The target is a bacterial peptidase A2 domain-containing protein, possibly a single domain of it, with this sequence: MNFPYAKVTDISRFPNYKRTLPWIRFGIFNPLSPKKIIYPLGLVDSGSDITFVTHEIGEQLGYDIASVEKGEVIGVGGGNIDVYFHKVGIIVENIKNNKDLYKFVDLIGFTYKDFPLSMPQQTAILGTMGFFNHLNVCFKFPAQITIAQ

The starting design is an 80-residue minibinder: MTDEEKRELAELIREAAKKHGLDSSKSRFPIIEDEDDDDDLNSITFDPKRRNLIVQIGDYKYILDKNGRWRVAGWLEVDQ

Here is the predicted structure of the unmutated complex.
Amino acid sequence: MNFPYAKVTDISRFPNYKRTLPWIRFGIFNPLSPKKIIYPLGLVDSGSDITFVTHEIGEQLGYDIASVEKGEVIGVGGGNIDVYFHKVGIIVENIKNNKDLYKFVDLIGFTYKDFPLSMPQQTAILGTMGFFNHLNVCFKFPAQITIAQ
Amino acid sequence: MTDEEKRELAELIREAAKKHGLDSSKSRFPIIEDEDDDDDLNSITFDPKRRNLIVQIGDYKYILDKNGRWRVAGWLEVDQ
């Protein structure tokens, strides 16, 4: 299954910057309420030990984020983030062509606060636990990311 | 989208953010270039509960939060 690298133009100020980033759209759901699926963009990050997403996603999926013991504190971009691990469903699919689908449940972190300004602008980080431990990933920069089970 | 269209879009977003008391200058607005997608601006809306400015362009949703952070949420939520 192939995903293009995200071609991003930063336009808040001139001159515009262009970036080629390993951001993929993936599905996330609560196994207790599987009819609601959210499709955020995630950074495919082989340098992260965990997979985690913003608290807004966890709230939209009906999780009580802090109902569990606080998990790993992530020092990304010079800030610490409290993370709370829950059982969460992940879907890797082509949204425009759903013939190929990889689906699994794992421990996925939700943040308690907004990501700090120093973090990348995606709403999810796809790391070793909750992504690479289920999937084989090949980075074919600058064109595509190949994902297989 | 042309560079001129991106400049016009940036001005529309800045004006909308200012209208709702948000600072759009703290982080860069990260527009996704997708040749297979419609690049037309669909909407700029404000969520008063979260104090988020929400910008929809084609299949992509962009969120400016109350702390001035731009995020790319992608295509939101489908009920099965």

The structures are computed rather than measured, and each effect reported here rests on a prediction of how good the interface is.

The binder's first helix lies against target Thr9, Ile11 and Phe14. A binder loop, residues 28 to 33, runs alongside target residues 7 to 11, making backbone hydrogen bonds and reaching Trp23. The binder's fourth strand meets target Leu41 and the loop from Phe115 to Thr123, while its tail follows target Lys35 to Tyr39. This design is our first lead, and each substitution is made on the current lead.

We begin with E77M, in the binder's tail, where the glutamate rests against target Lys36. Predicted binding against the current lead comes out as a tie. Methionine keeps that contact and adds target Ile38, but the extra nonpolar surface apparently brings no net gain, and Glu77 stays.

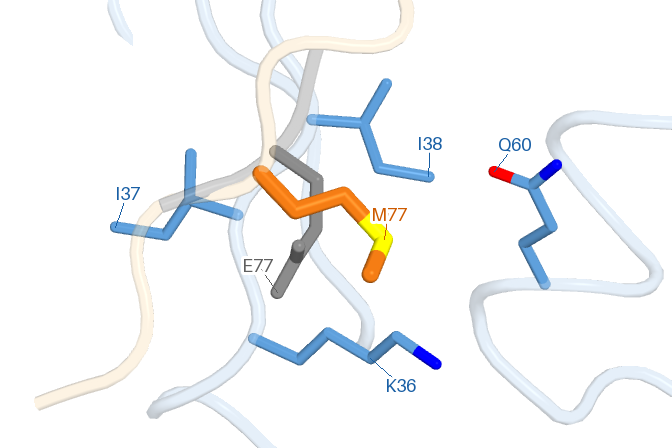
E77M near target Lys36 and Ile38, with the old side chain gray, the new one orange and target residues blue. Only one of the repeated predictions is pictured each time, with dashes for its possible hydrogen bonds; the discussion ignores those that don't recur across predictions.

R69V changes the fourth strand, where arginine lies along target Phe115, Leu117 and Met119 and hydrogen-bonds to that loop's backbone. The variant's predicted binding is judged equivalent, so the lead is unchanged. Valine retains only the Leu117 contact. Evidently a residue can touch a great deal without being essential.

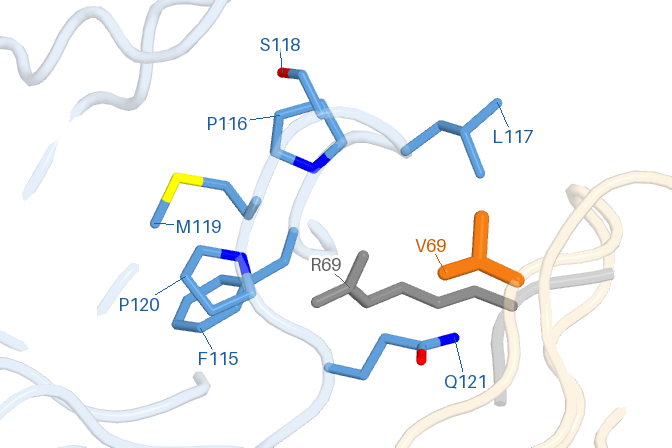
R69V beside target residues Phe115 to Gln121.

F29K alters a binder loop residue that leans on target Ile11 and shares a backbone hydrogen bond with it. With this substitution, the complex is predicted to form far less readily, and we keep phenylalanine. The variant cannot be placed reliably on the target. A likely reason is the cost of putting a charge into nonpolar surroundings.

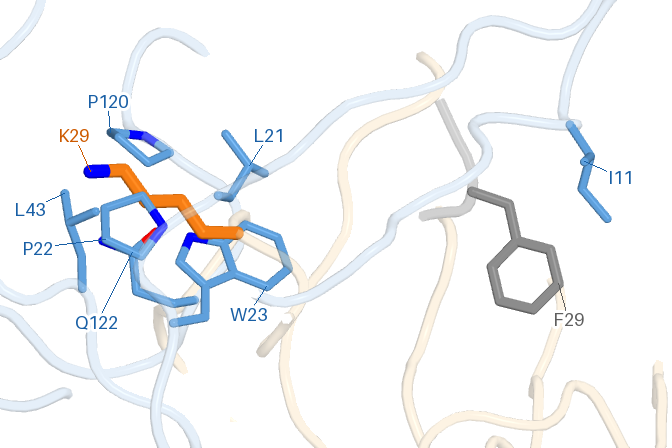
F29K laid onto the earlier design's pose, with target Ile11, Leu21 and Trp23.

In the same loop, S27N replaces a serine that only grazes target Ser12 and Gln121. The variant seems, by prediction, to bind about as strongly as the current lead, and is set aside. Asparagine reaches target Leu117 and hydrogen-bonds to Gln121, while binder Gln80 loses its backbone bond to target Lys35. These changes may offset each other.

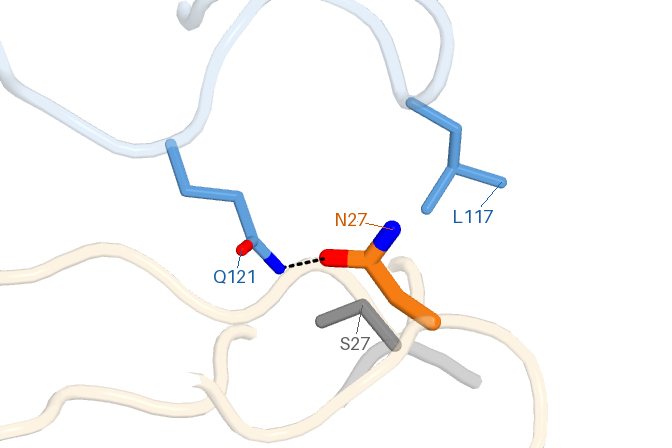
S27N with target Leu117 and Gln121.

Next is E33R. The binder's glutamate touches target Lys7 and Thr9, hydrogen-bonding to Thr9 and pairing its backbone with that of Lys7. The computed verdict is an impaired binder, so Glu33 remains. Arginine preserves only the backbone bond, and its positive charge probably suits the neighborhood of a lysine poorly.

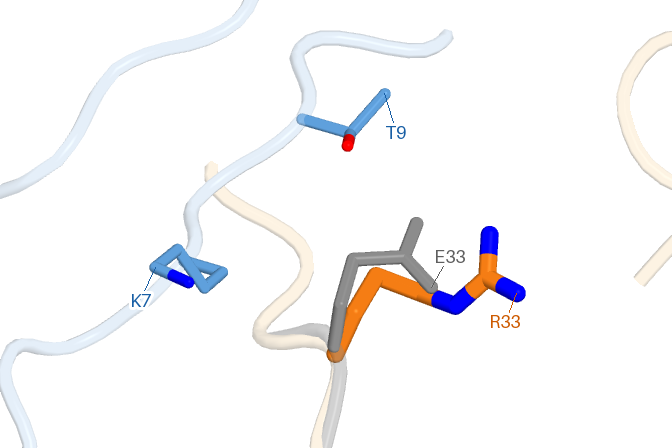
E33R with target Lys7 and Thr9.

One position earlier, I32T changes the isoleucine lying against target Trp23. The predicted advantage goes to the current lead, which we keep. No dependable binding arrangement emerges. Threonine is branched like isoleucine but smaller and polar, which suggests that the tryptophan needs a nonpolar partner.

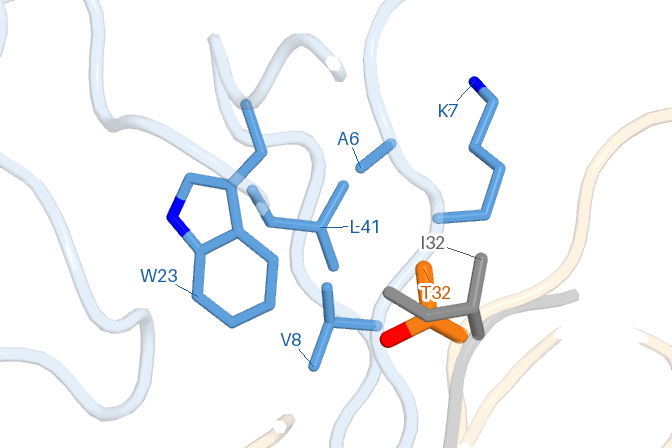
I32T with target Val8, Trp23 and Leu41.

K6R takes us to the first helix, where lysine touches target Thr9 and Ile11 and sits near the like charge of Lys18. Its modelled binding is judged better, and it becomes the current lead. Arginine contacts target Ile11 and Asn16, and elsewhere binder Asp37 gains a salt bridge to target Lys96, though a few other contacts lapse. The positive charge near Lys18 remains, so the benefit may come from arginine's longer reach and broad, flat tip.

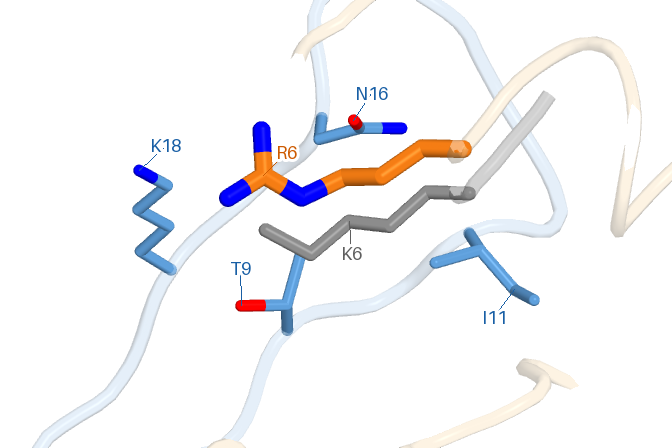
K6R with target Thr9, Ile11, Asn16 and Lys18.

A turn along the helix, L9V replaces another residue in contact with target Ile11. The complex is expected to form less readily, so Leu9 stays. Valine makes no lasting contact with the target, and binder Arg7 loses target Phe14. Valine is probably too short, and it is also less comfortable in a helix.

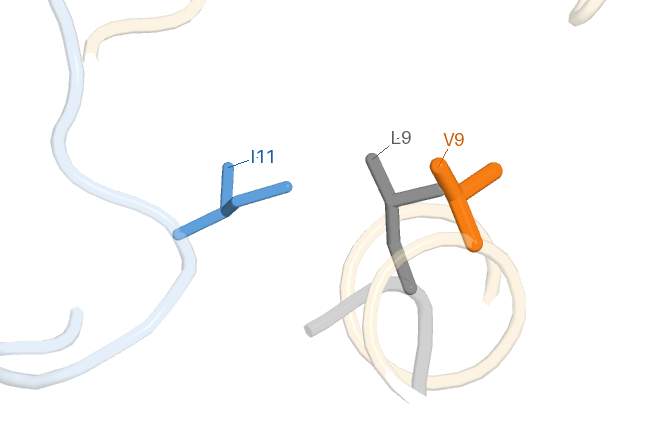
L9V with target Ile11.

W75Y changes the binder tryptophan that rests on target Arg25 and Lys96. The prediction is that it binds about as strongly as the current lead, and it is not adopted. Tyrosine merely brushes target Tyr39, so the tryptophan's contacts appear to contribute little in this background.

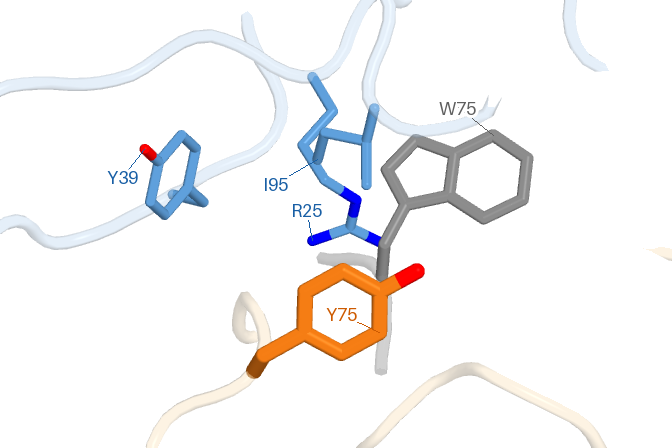
W75Y with target Arg25, Tyr39 and Ile95, the old binder laid onto the new pose.

S27M/I31R/E33Q changes three binder loop residues. Ser27 hydrogen-bonds to target Gln121, Ile31 touches Thr9 and Ile11 and pairs with the Thr9 backbone, and Glu33 bonds to Lys7 and Thr9. The predicted verdict is a severely impaired binder, and all three are dropped. The variant finds no reliable placement. Arginine beside target Ile11 is a plausible cause, recalling F29K, but we cannot separate the three effects.

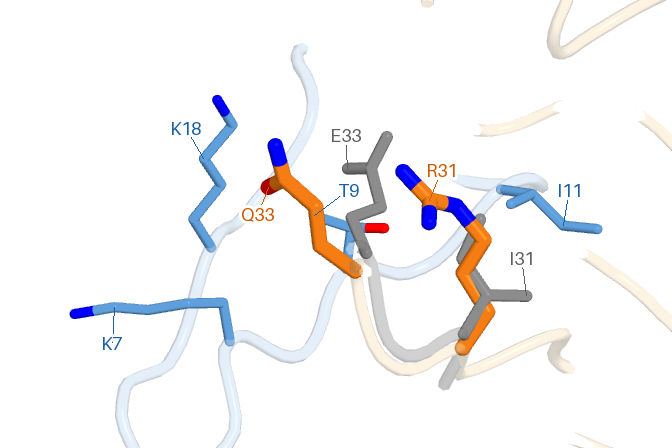
I31R and E33Q with target Lys7, Thr9, Ile11 and Lys18.

R7Q/E33L/Q80N spans the binder. Arg7 lies on target Phe14, Glu33 bonds to target Lys7 and Thr9, and Gln80 has no stable contact. In predicted binding the current lead has the advantage, and it stays. Gln7 scarcely reaches Phe14, and Leu33 keeps the backbone bond and touches Thr9 without hydrogen-bonding to it. Asn80 gains a backbone bond to target Lys35. The losses may outweigh that gain, although no single substitution can be blamed.

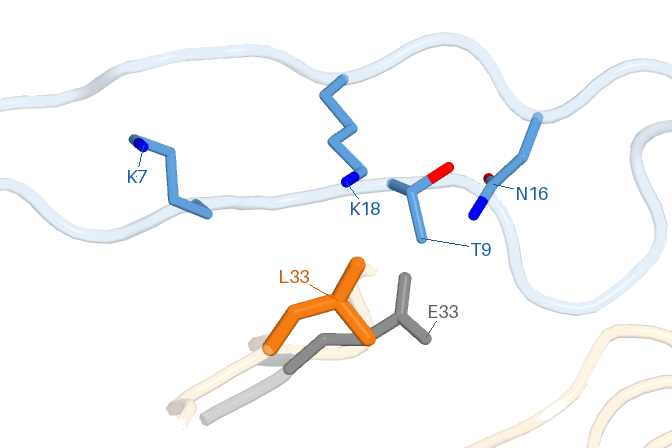
E33L with target Lys7, Thr9, Asn16 and Lys18.

F29I returns to the phenylalanine against target Ile11, whose backbone in this lead bonds to both Asp10 and Ile11. Predicted binding is judged better, and we carry the substitution forward. Isoleucine keeps these contacts and adds target Ser12, while binder Arg14 gains a hydrogen bond to the Ser12 backbone. Taken with F29K, this suggests a nonpolar site that a compact, branched side chain fits better than a ring.

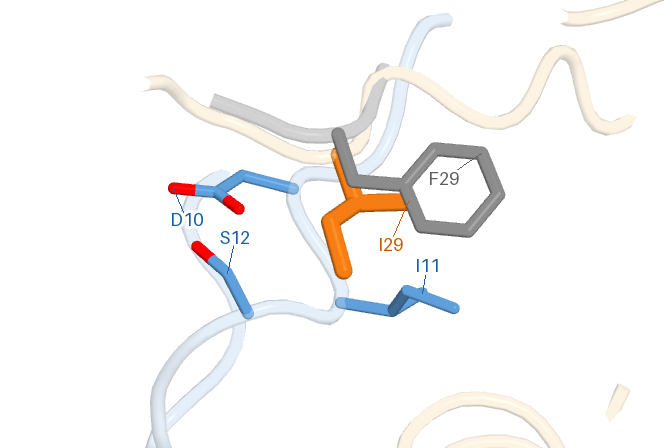
F29I with target Asp10, Ile11 and Ser12.

R6Q replaces the binder arginine that touches target Ile11 near Lys18. The complex is predicted to form less readily, so Arg6 is retained. Glutamine still touches Ile11, hydrogen-bonds to target Asn16 and removes the like-charge pairing. The contacts do not explain the decline, though it fits the idea that arginine's size and shape matter here.

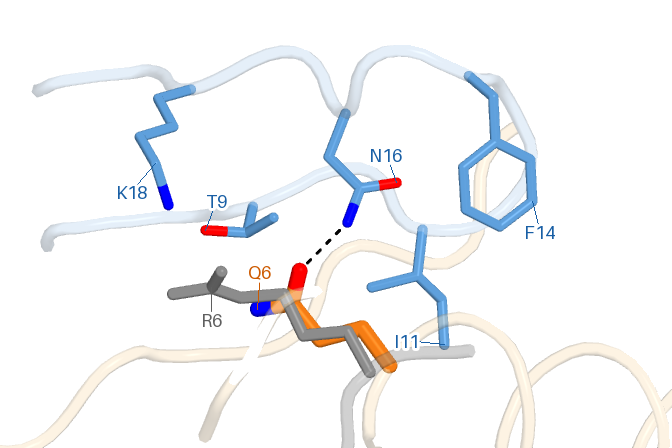
R6Q with target Ile11, Asn16 and Lys18.

In L9M/I29M/E77R, binder Leu9 and Ile29 both start against target Ile11, with Ile29 also touching Ser12, while Glu77 only skims target Ile38. The variant is predicted to bind less strongly than the current lead and is discarded. Both methionines reach Ile11, but Met29 loses Ser12 and the backbone bond to Asp10, and Arg77 makes only glancing contacts. Flexible methionine may fit less snugly, but its effect is not isolated.

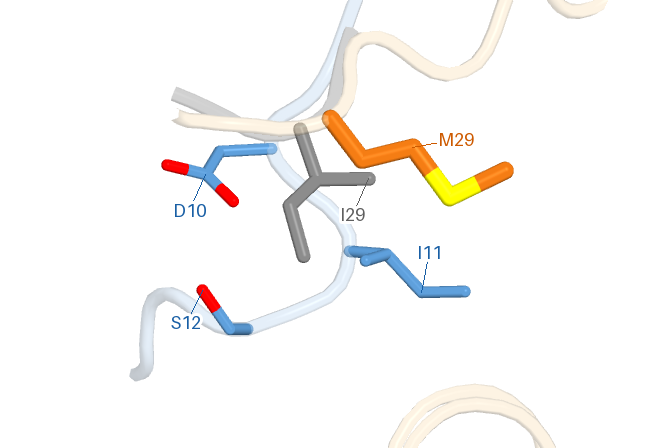
I29M with target Asp10, Ile11 and Ser12.

D65N changes the binder's third strand, where an aspartate sits close to the equally negative target Asp114. The computed verdict is an improved binder, and it takes over as lead. Asparagine hardly touches Asp114, so relief of repulsion is the likely reason. Binder Arg71 and Val72 also gain hydrogen bonds to target Thr123, and binder Trp75 pairs its backbone with target Tyr39.

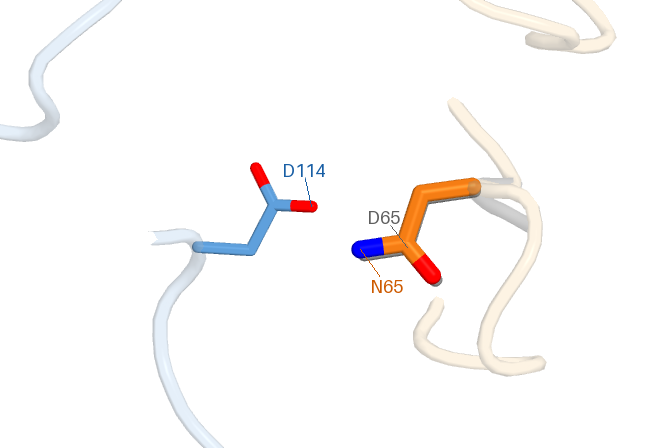
D65N with target Asp114.

W75Y is now tried on this lead, where the tryptophan rests on target Arg25 and has that backbone bond to Tyr39. The predicted advantage lies with the current lead, so Trp75 stays. Tyrosine keeps the backbone bond but loses Arg25, and binder Arg71 loses its hydrogen bond to target Thr123. The larger ring may matter more with this region seated differently. A substitution that ties in one background need not tie in another.

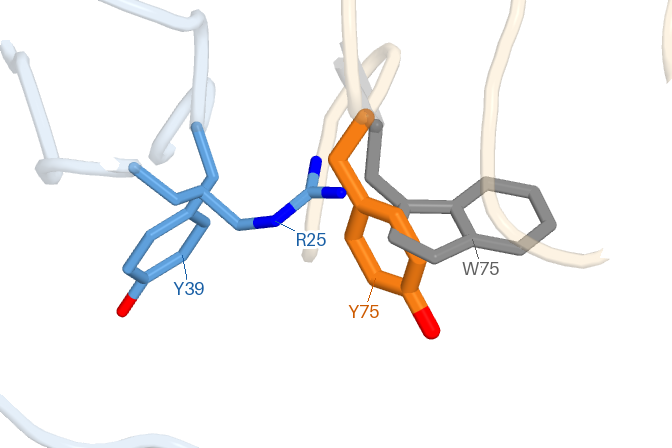
W75Y with target Arg25 and Tyr39.

E33D/R50H/L76H alters three separate binder sites. Glu33 bonds to target Lys7 and Thr9, Arg50 touches target Glu56 and forms a salt bridge with Glu59, and Leu76 is only loosely in touch with target Ile37 to Tyr39 and Gln60. Modelled binding is judged better, and all three are carried forward. Asp33 keeps the backbone bond and forms a salt bridge with target Lys18, His76 settles against Tyr39, and His50 has no persistent contact. Binder Pro30 and Ile32 also gain target Trp23 and Leu41, respectively. The new salt bridge is a plausible contributor, but the credit belongs to the set.

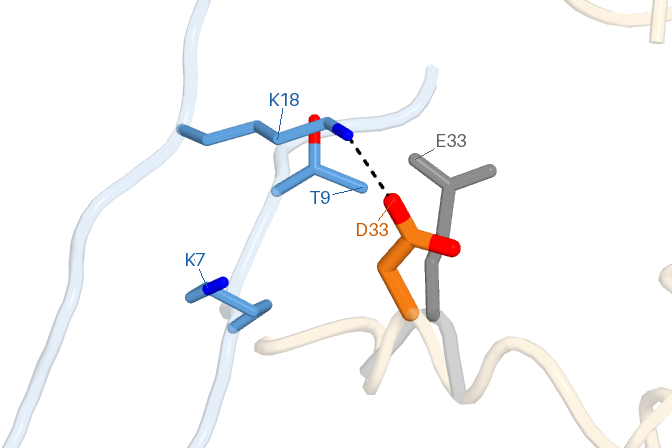
E33D with target Lys7, Thr9 and Lys18.

A10L enlarges a binder helix residue that touches target Ile11. The complex is expected to form just as readily, and we keep alanine. Leucine extends to target Ser12 and Phe14, so there seems to be room here but little reward for filling it.

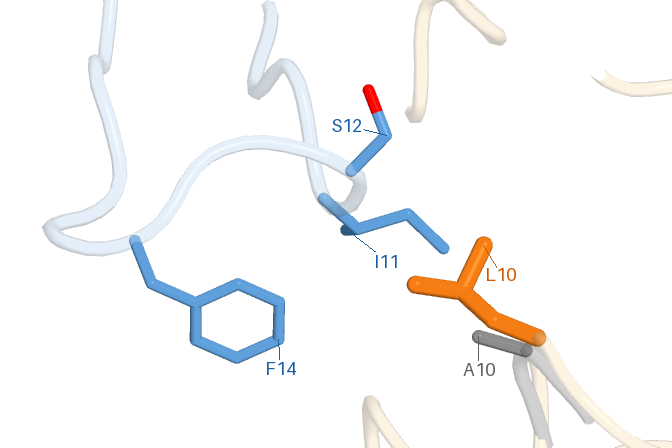
A10L with target Ile11, Ser12 and Phe14.

P30F replaces the binder proline lying against target Trp23 and Gln121. Its predicted binding is about as strong as the current lead's, so proline stays. Phenylalanine keeps Trp23 and exchanges Gln121 for Val8, while binder Arg28 loses its salt bridge to target Asp10. Gains and losses may balance.

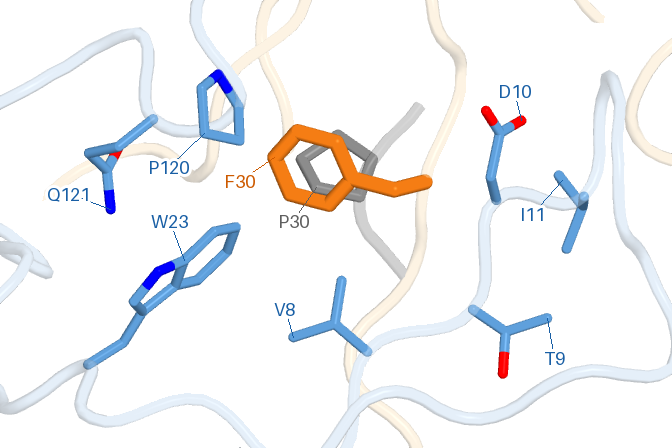
P30F with target Val8, Trp23 and Gln121.

The best design overall carries K6R/F29I/E33D/R50H/D65N/L76H. Its interface is modelled with confidence, and it is predicted to bind far better than the starting design. Its sequence is: MTDEERRELAELIREAAKKHGLDSSKSRIPIIDDEDDDDDLNSITFDPKHRNLIVQIGDYKYILNKNGRWRVAGWHEVDQ

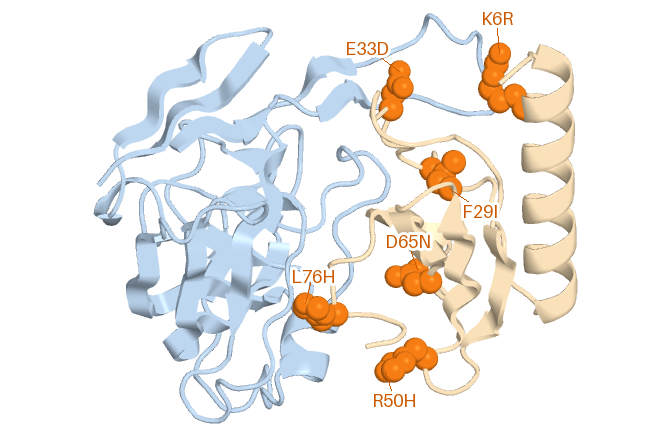
The final complex, with the target pale blue, the binder pale orange and side chains that differ from the start as orange spheres.

The predictions favor a nonpolar cluster around target Ile11, supplied by binder Leu9, Ile29 and Ile31, with Ile32 against target Trp23 and Leu41. Binder residues 31 and 33 hold this loop to the target through backbone hydrogen bonds. Arginine is preferred to lysine or glutamine at binder position 6, and an acidic residue appears to suit position 33, near target Lys7 and Lys18. Across the interface, the predictions favor neutral asparagine at binder position 65, facing target Asp114, and, in the later background, tryptophan at 75 against target Arg25.

They disfavor charged or polar side chains in the nonpolar cluster, a shortened side chain at binder position 9, a positive charge at 33 and a negative one at 65. Binder positions 10, 27, 30, 69 and 77 tolerate the single substitutions tried, and extra contacts there bring no predicted gain.